Side-chain swaps in a nanobody against a Shinella phage tail assembly protein

The target was a phage tail assembly protein from Shinella.

Target sequence: MATETIAFSRKVEYGDQTFTAITLREMEAGDYFDAAALVRENASRAELEAQVAAICADVPFALIRKLRPADIVKVSRWYDRQWEGEKSEGDGDDVEDPSTAGAAGQPS

Starting nanobody, numbered sequentially along the chain: QVQLVESGGGLVQAGGSLRLSCAASGFTGEIQIMRWYRQAPGKEREWVAAILVPGNPTYYADSVKGRFTISRDNAKNTVYLQMNSLKPEDTAVYYCNVFALLPNDTYKNYWGQGTQVTVSA

Computed backbone of the complex, before any changes:
């Protein structure tokens, strides 16, 4: 699957690590389901998009919350591109992805 | 106000069947995902099944594939979980969840209060 790297406009420190970019794999339906389950009440579109991005980059959501607004815009654009392959109204094939998404390891 | 009303839980012998229902009432926004979760005593809540509203594609946890079927009634905003070949390991409180996009362009998860399913050996 294709990946996309978003370079940050400034470095971000999280825990003992410093991040200058994230690399996002293509979104699957399970990532959307997982993000939907994780967002707070009354989450904005941007928050949902950030949660999906955290999952697809395998980074903590709290790291994404430290990005500058310009970098969040890059995340939003990446998110929108994930749906372009779904431009037809076809509801997609029935995929087994909830089981695959549920098999994702716990971050530590 | 959106309310989720679950029904259909109960006590059943192993190998039996139950059908859970969850009626979403009072909602005029755009439902995106309807899901079932379950939580057994002393365990974390786990996802069971999901149905994506456009086109109704369905997804299942491995532990229930082939035994459980999620479906919905478009006209009633009701989601069902048909549970066949029930095992004692399926004993849990089952929760309905609806993920919706509200008219103010924000997302919200709605949770039902849960319905008990008990499968005796």
């Amino acid at each position: 699957m294709a990946t996309e790297t978003i370079a940050f406009s400034r470095k971000v420190e999280y825990g003992d690590q410093t991040f200058t970019a994230i690399t996002l794999r293509e979104m699957e339906a399970g990532d959307y389901f997982d993000a939907a389950a994780l967002v707070r009440e009354n989450a904005s579109r941007a928050e949902l998009e950030a949660q999906v991005a955290a999952i697809c980059a395998d980074v903590p959501f709290a790291l994404i919350r430290k990005l500058r607004p310009a970098d969040i815009v890059k995340v939003s654009r990446w998110y929108d591109r994930q749906w372009e392959g779904e431009k037809s109204e076809g509801d997609g094939d029935d995929v087994e992805d909830p089981s695959t998404a549920g098999a994702a390891g716990q971050p530590s | 106000q959106v309310q989720l009303v679950e029904s259909g839980g109960g006590l059943v012998q192993a190998g039996g069947s139950l059908r859970l229902s969850c009626a979403a009432s009072g909602f005029t926004g755009e439902i995106q995902i309807m899901r079932w979760y379950r939580q057994a005593p002393g365990k974390e809540r786990e996802w069971v099944a999901a149905i994506l509203v456009p086109g109704n594609p369905t997804y299942y946890a491995d532990s229930v594939k082939g035994r459980f079927t999620i479906s919905r009634d478009n006209a009633k905003n009701t989601v069902y979980l048909q549970m066949n070949s029930l095992k004692p390991e399926d004993t849990a409180v089952y929760y309905c969840n609806v993920f919706a996009l509200l008219p103010n362009d924000t997302y919200k998860n709605y949770w039902g209060q849960g319905t008990q399913v008990t499968v005796s050996a």

All structures and binding effects described here were predicted by computation, and none was measured.

Trial 1, T58Y+Y107V, was predicted to impair binding relative to the starting nanobody, which remained the parent, or best design so far. The swaps added an aromatic ring to CDR2 and removed one from CDR3. Neither design could be placed reliably on the target, so contacts offered no explanation.

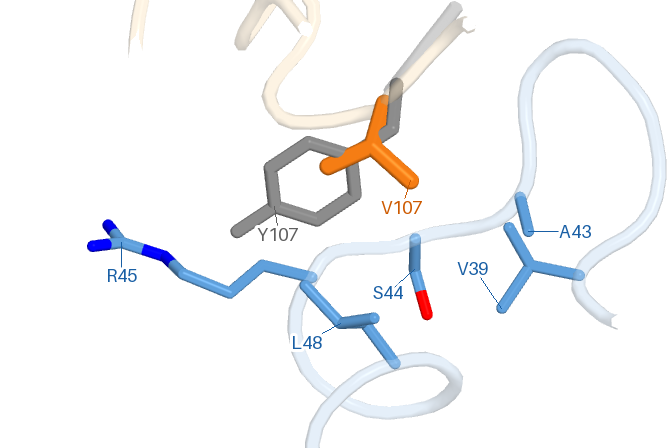
Y107V near target S44, R45 and L48, with the old side chain in gray, the new one in orange and target residues in blue. Only one of the repeated predictions is pictured each time, with dashes for its possible hydrogen bonds; only those that persist from model to model count as bonds in the text.

In trial 2, Y107T+N109L was also predicted to impair binding. CDR3 exchanged a ring for a small polar side chain and an amide for a hydrophobic one. The binding mode stayed uncertain, and the swaps were dropped.

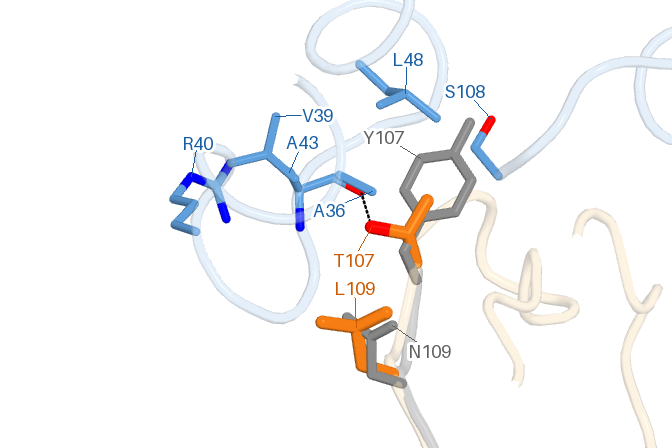
Y107T+N109L with target A36, V39, A43 and L48.

Trial 3 introduced Q32K+P54I and was predicted to improve binding. The nanobody now adopted a defined pose, in which its K32 in CDR1 grazed target Y32 and its I54 in CDR2 rested against target P98. Replacing proline may have freed the loop backbone while supplying a larger hydrophobic side chain, although neither swap was tested alone. This variant became the parent.

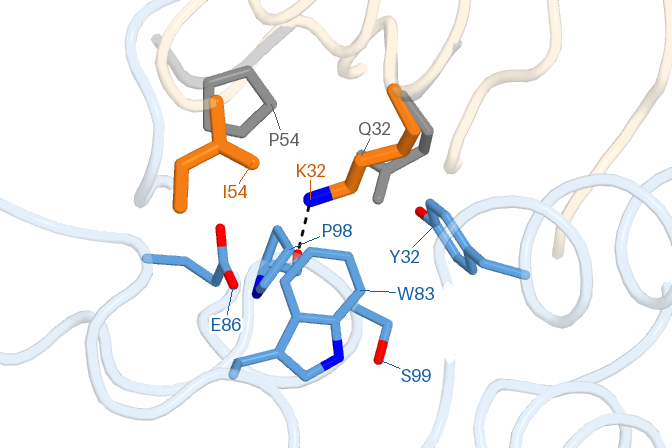
Q32K+P54I with target Y32, W83, E86 and P98.

For trial 4, K32S+V53I+L101F, the prediction was impaired binding. In the parent, K32 lightly touched target Y32, V53 had no consistent partner, and L101 in CDR3 lay against target R45. The variant had no reliable pose, leaving the responsible swap unidentified.

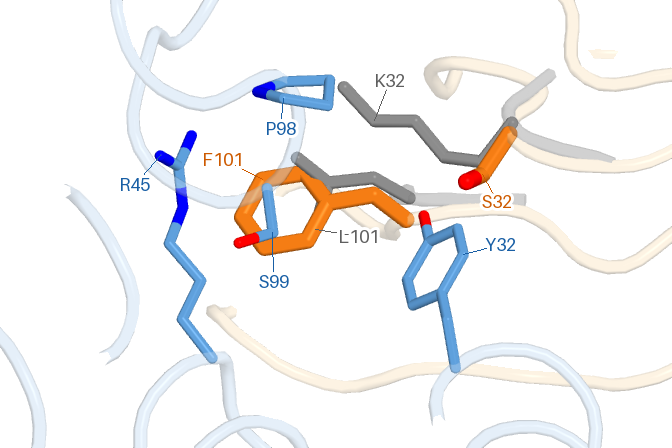
K32S+L101F with target Y32, R45 and P98.

I33T+V53A+K108Y, in trial 5, was predicted to impair binding severely. The parent's I33 in CDR1 had packed against target Y32 and F33, and its K108 in CDR3 had formed a salt bridge with target E41. The variant could not be positioned with confidence, plausibly because it gave up both hydrophobic surface and a complementary charge.

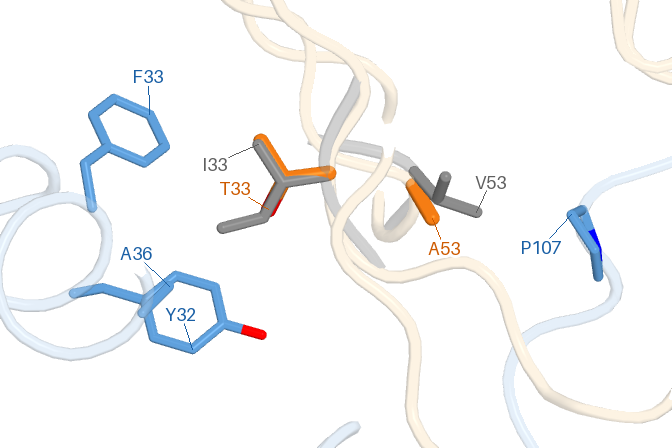
I33T+V53A with target Y32, F33 and A36.

Trial 6 combined E30F+T106V and was predicted to impair binding. Binder E30 in CDR1 had made no steady contact, whereas T106 in CDR3 had rested on target loop residues N42 and A43. Both swaps replaced polar groups with hydrophobic ones, but no dependable pose emerged to show which mattered.

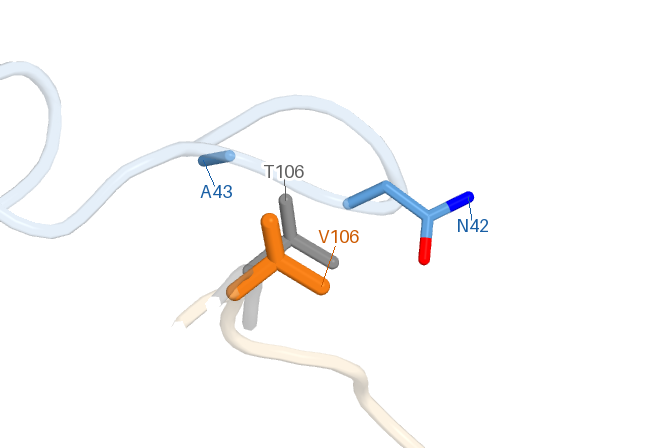
T106V beside target N42 and A43.

In trial 7, Y107L alone was predicted to impair binding strongly. The parent's tyrosine had packed against target S44, R45 and L48 while its backbone hydrogen-bonded to the backbones of target N42 and A43. Leucine can form the same backbone bonds, yet the pose became uncertain. This suggested that the broad tyrosine side chain helped hold CDR3 in register with the target loop.

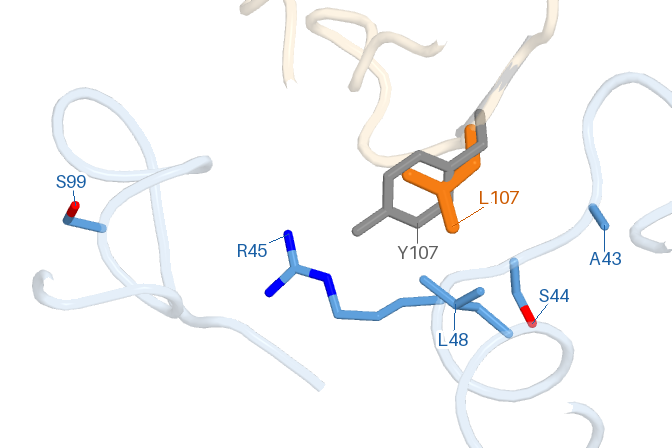
Y107L with target A43, S44, R45 and L48.

Trial 8 tested I33T by itself, and it too was predicted to impair binding strongly. Threonine keeps the branched shape of isoleucine but is smaller and polar, probably a poor match for the rings of Y32 and F33 on the target helix. The defined pose was lost, showing that this swap could cause a large setback without its companions from trial 5.

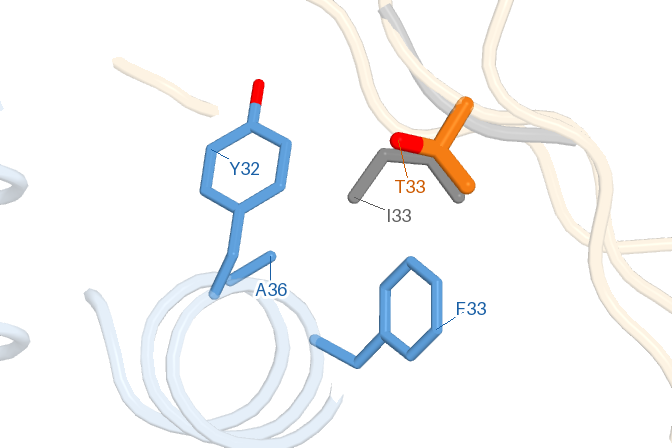
I33T beside target Y32, F33 and A36.

D105T, the swap in trial 9, was predicted to impair binding. The parent's aspartate in CDR3 had lain against target R45 and formed a salt bridge with it. Neutral threonine cannot supply that charge pairing, which may explain why the variant lacked a reliable pose.

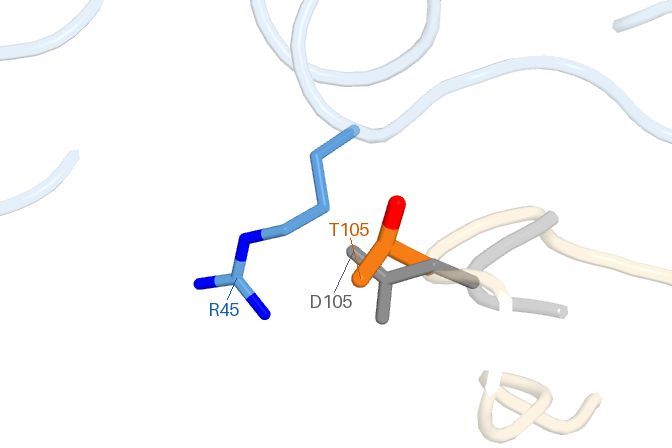
D105T beside target R45.

With K32F in trial 10, binding was predicted to be greatly impaired. The lysine had only brushed target Y32, so its contacts did not explain the size of the effect or the loss of a defined pose. A rigid, uncharged ring may have been hard to accommodate in this part of CDR1.

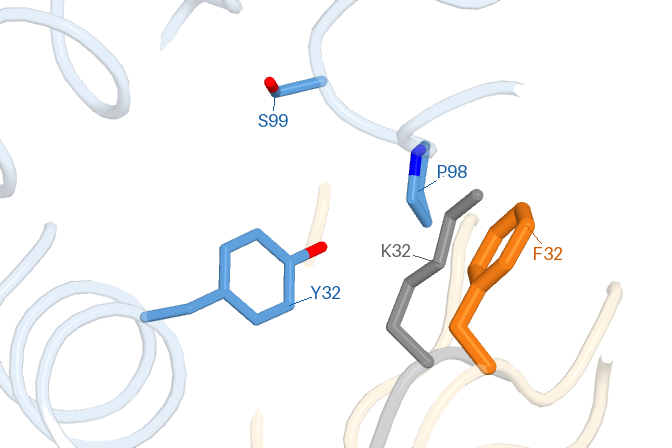
K32F with target Y32, P98 and S99.

Trial 11, F99Y, was predicted to leave binding about the same. The CDR3 phenylalanine had contacted target A36, V39 and L48, of which tyrosine kept only A36 as the pose shifted. Elsewhere, binder L52 reached target W83, and the backbones of binder D105 and N109 gained hydrogen bonds to target R45 and E41, respectively. However, binder K108 stopped packing against target E41, and binder N109 lost its bond to the target A36 backbone. Gains and losses apparently balanced, and the parent was kept.

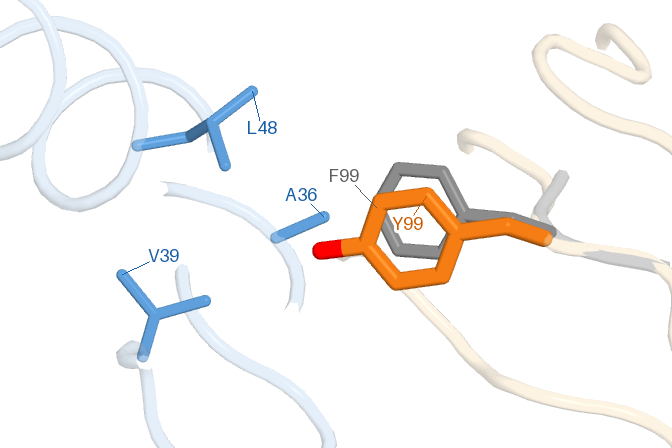
F99Y with target A36, V39 and L48.

In trial 12, Y59W+F99I+Y107V was predicted to impair binding severely. The parent's Y59 in CDR2 had rested on target A29 and F33, while its F99 and Y107 both reached target L48. The variant had no dependable placement. Removing both CDR3 rings was a plausible cause, consistent with trial 7, though the bulkier residue at position 59 may have contributed.

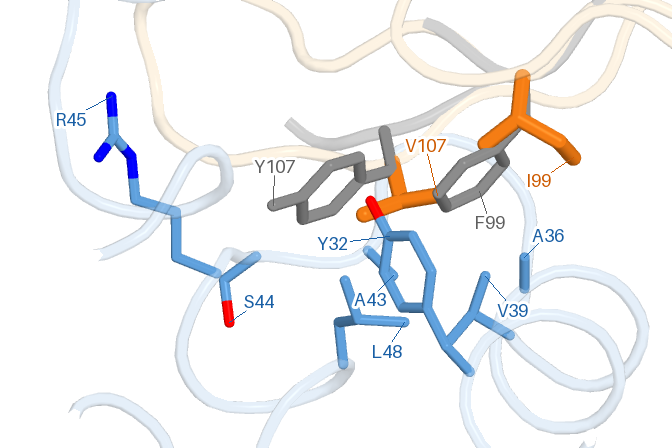
F99I+Y107V with target A36, V39, R45 and L48.

Trial 13, E30K+N56D+F99W, was predicted to improve binding greatly. Binder W99 retained target A36 and L48 and contacted Y32 in place of V39, its larger ring spanning a hydrophobic patch on the target's helices. Binder K30 met target D94, where the glutamate had made no steady contact, and the charge reversal probably suited that acidic loop. Position 56 in CDR2 had no consistent partner before or after.

The pose also shifted. Binder Y59 gained packing and a hydrogen bond at target G30, and binder D105 formed a backbone hydrogen bond with target R45. Binder L101 and D105 lost their packing against target R45, as did binder K108 against target E41. The gain could not be assigned to one swap, and all three passed into the new parent.

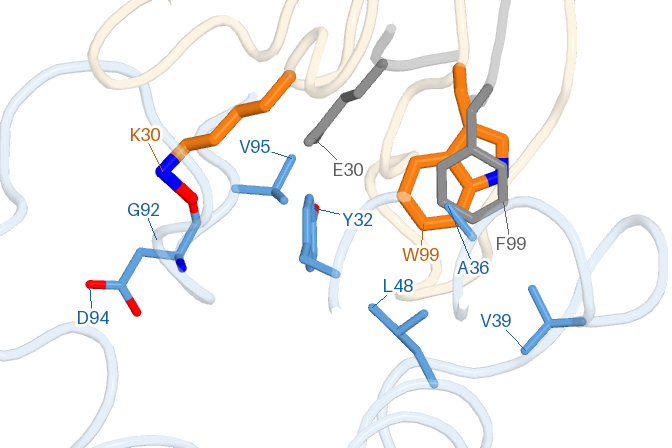
E30K+F99W with target Y32, A36, L48 and D94.

Against this parent, K32R+W99L in trial 14 was predicted to impair binding sharply. Binder K32 had been hydrogen-bonded to the backbone of target G92, and W99 had covered target Y32, A36 and L48. Leucine was probably too small to span that patch, but the variant gave no reliable pose and the arginine's effect could not be separated.

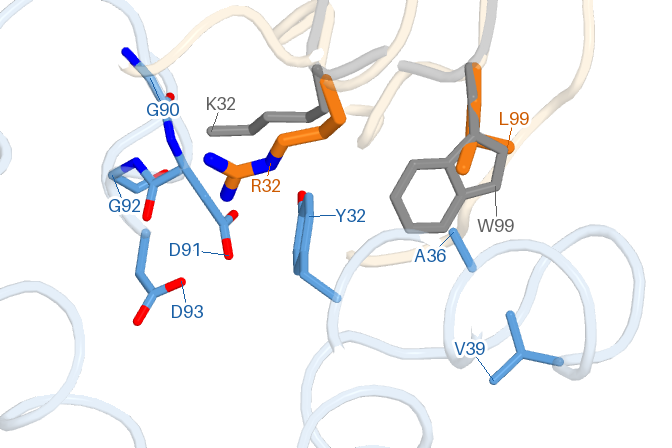
K32R+W99L with target Y32, A36 and G92.

Y59D was predicted to improve binding in trial 15. The tyrosine had contacted target A29, G30 and F33 and hydrogen-bonded to the G30 backbone, whereas aspartate, in a shifted pose, touched only F33. These reduced contacts did not explain the gain, although a smaller side chain may have let the rest of the interface settle better. The swap was carried forward.

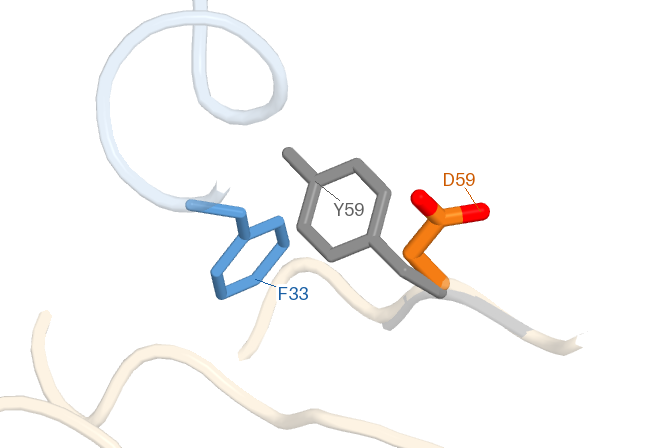
Y59D beside target F33.

Trial 16, T28M+D105E, left predicted binding essentially unchanged. Position 28 in CDR1 made no steady contact with either side chain. Binder E105 preserved the salt bridge and backbone hydrogen bond with target R45 and added packing against it. Taken with D105T, this suggested that negative charge mattered more here than side-chain length. The parent was retained.

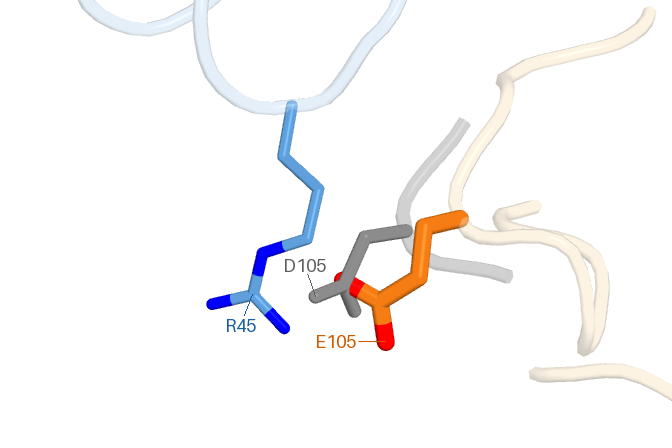
D105E beside target R45.

In trial 17, I51E+N109Y was predicted to impair binding markedly. Binder N109 had hydrogen-bonded to target E41 through both backbone and side chain. As the pose shifted, tyrosine lost those bonds and bonded to the target A36 backbone instead. Binder position 51 only grazed target F33 in either design, but a charge at this usually inward-facing position could have disturbed CDR2. Either swap may have been responsible.

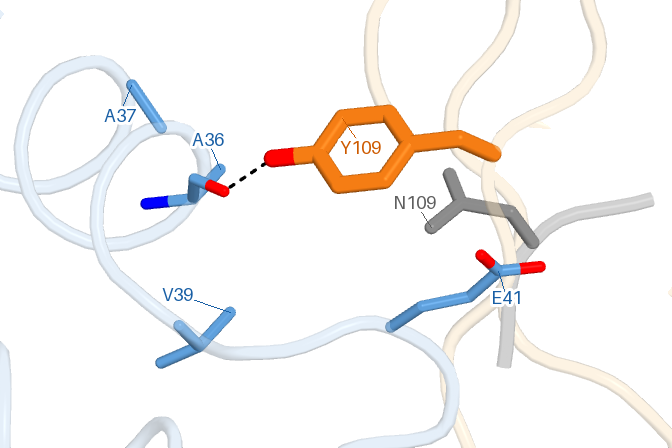
N109Y with target A36, A37, V39 and E41.

For I31L+R35H in trial 18, the prediction was severely impaired binding. Both CDR1 residues had made only marginal contact, I31 with target D93 and R35 with target A36 and A37. Such contacts did not account for the loss of a defined pose, and one or both residues may instead have supported the nanobody's own loops.

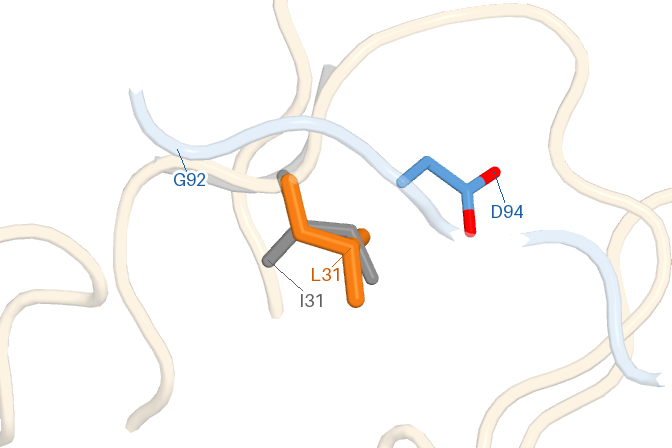
I31L with target G92 and D94.

Trial 19, I33P+V53A+I54T, was predicted to impair binding heavily. The parent's I33 had packed against target Y32 and F33 and its I54 against target W83 and E86, while V53 had no regular partner. The variant could not be placed reliably. All three swaps reduced hydrophobic bulk, and proline may also have distorted the CDR1 backbone.

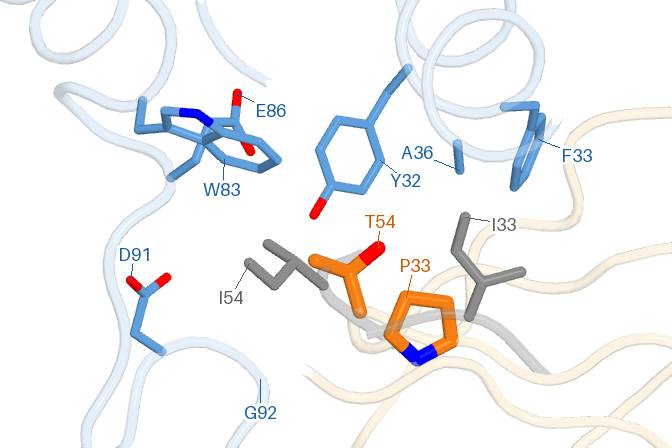
I33P+I54T with target Y32, F33, W83 and E86.

The best design overall came from trial 15 and carried E30K+Q32K+P54I+N56D+Y59D+F99W. It was predicted to bind far better than the starting nanobody, with a confidently modelled interface.

Final sequence: QVQLVESGGGLVQAGGSLRLSCAASGFTGKIKIMRWYRQAPGKEREWVAAILVIGDPTDYADSVKGRFTISRDNAKNTVYLQMNSLKPEDTAVYYCNVWALLPNDTYKNYWGQGTQVTVSA

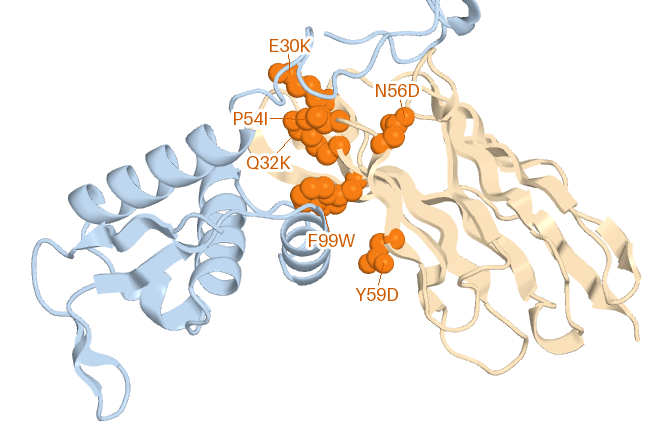
The final complex, with the target in pale blue, the nanobody in pale orange and side chains that differ from the start as orange spheres.

Overall, the predictions favored hydrophobic coverage of the target's helices. Binder I33 and L52 met target Y32 and F33, with binder A50 also on F33, binder P57 on target A29, and binder L52 and I54 on target W83. Position 99 appeared to need an aromatic ring, with tryptophan reaching target Y32, A36 and L48 in the best design. At position 59, aspartate was preferred to tyrosine despite touching less of the target.

Along target residues E41 to R45, the predictions favored a CDR3 that paired backbone to backbone, with tyrosine at 107 and an acidic side chain at 105. Support for binder K30, I54, T106 and the hydrogen-bonding N109 was less direct, because these positions changed only in combined swaps. The clearest choices to avoid were a small polar residue at 33, phenylalanine in place of lysine at 32, loss of the charge at 105, and a smaller aliphatic side chain in place of the ring at 107.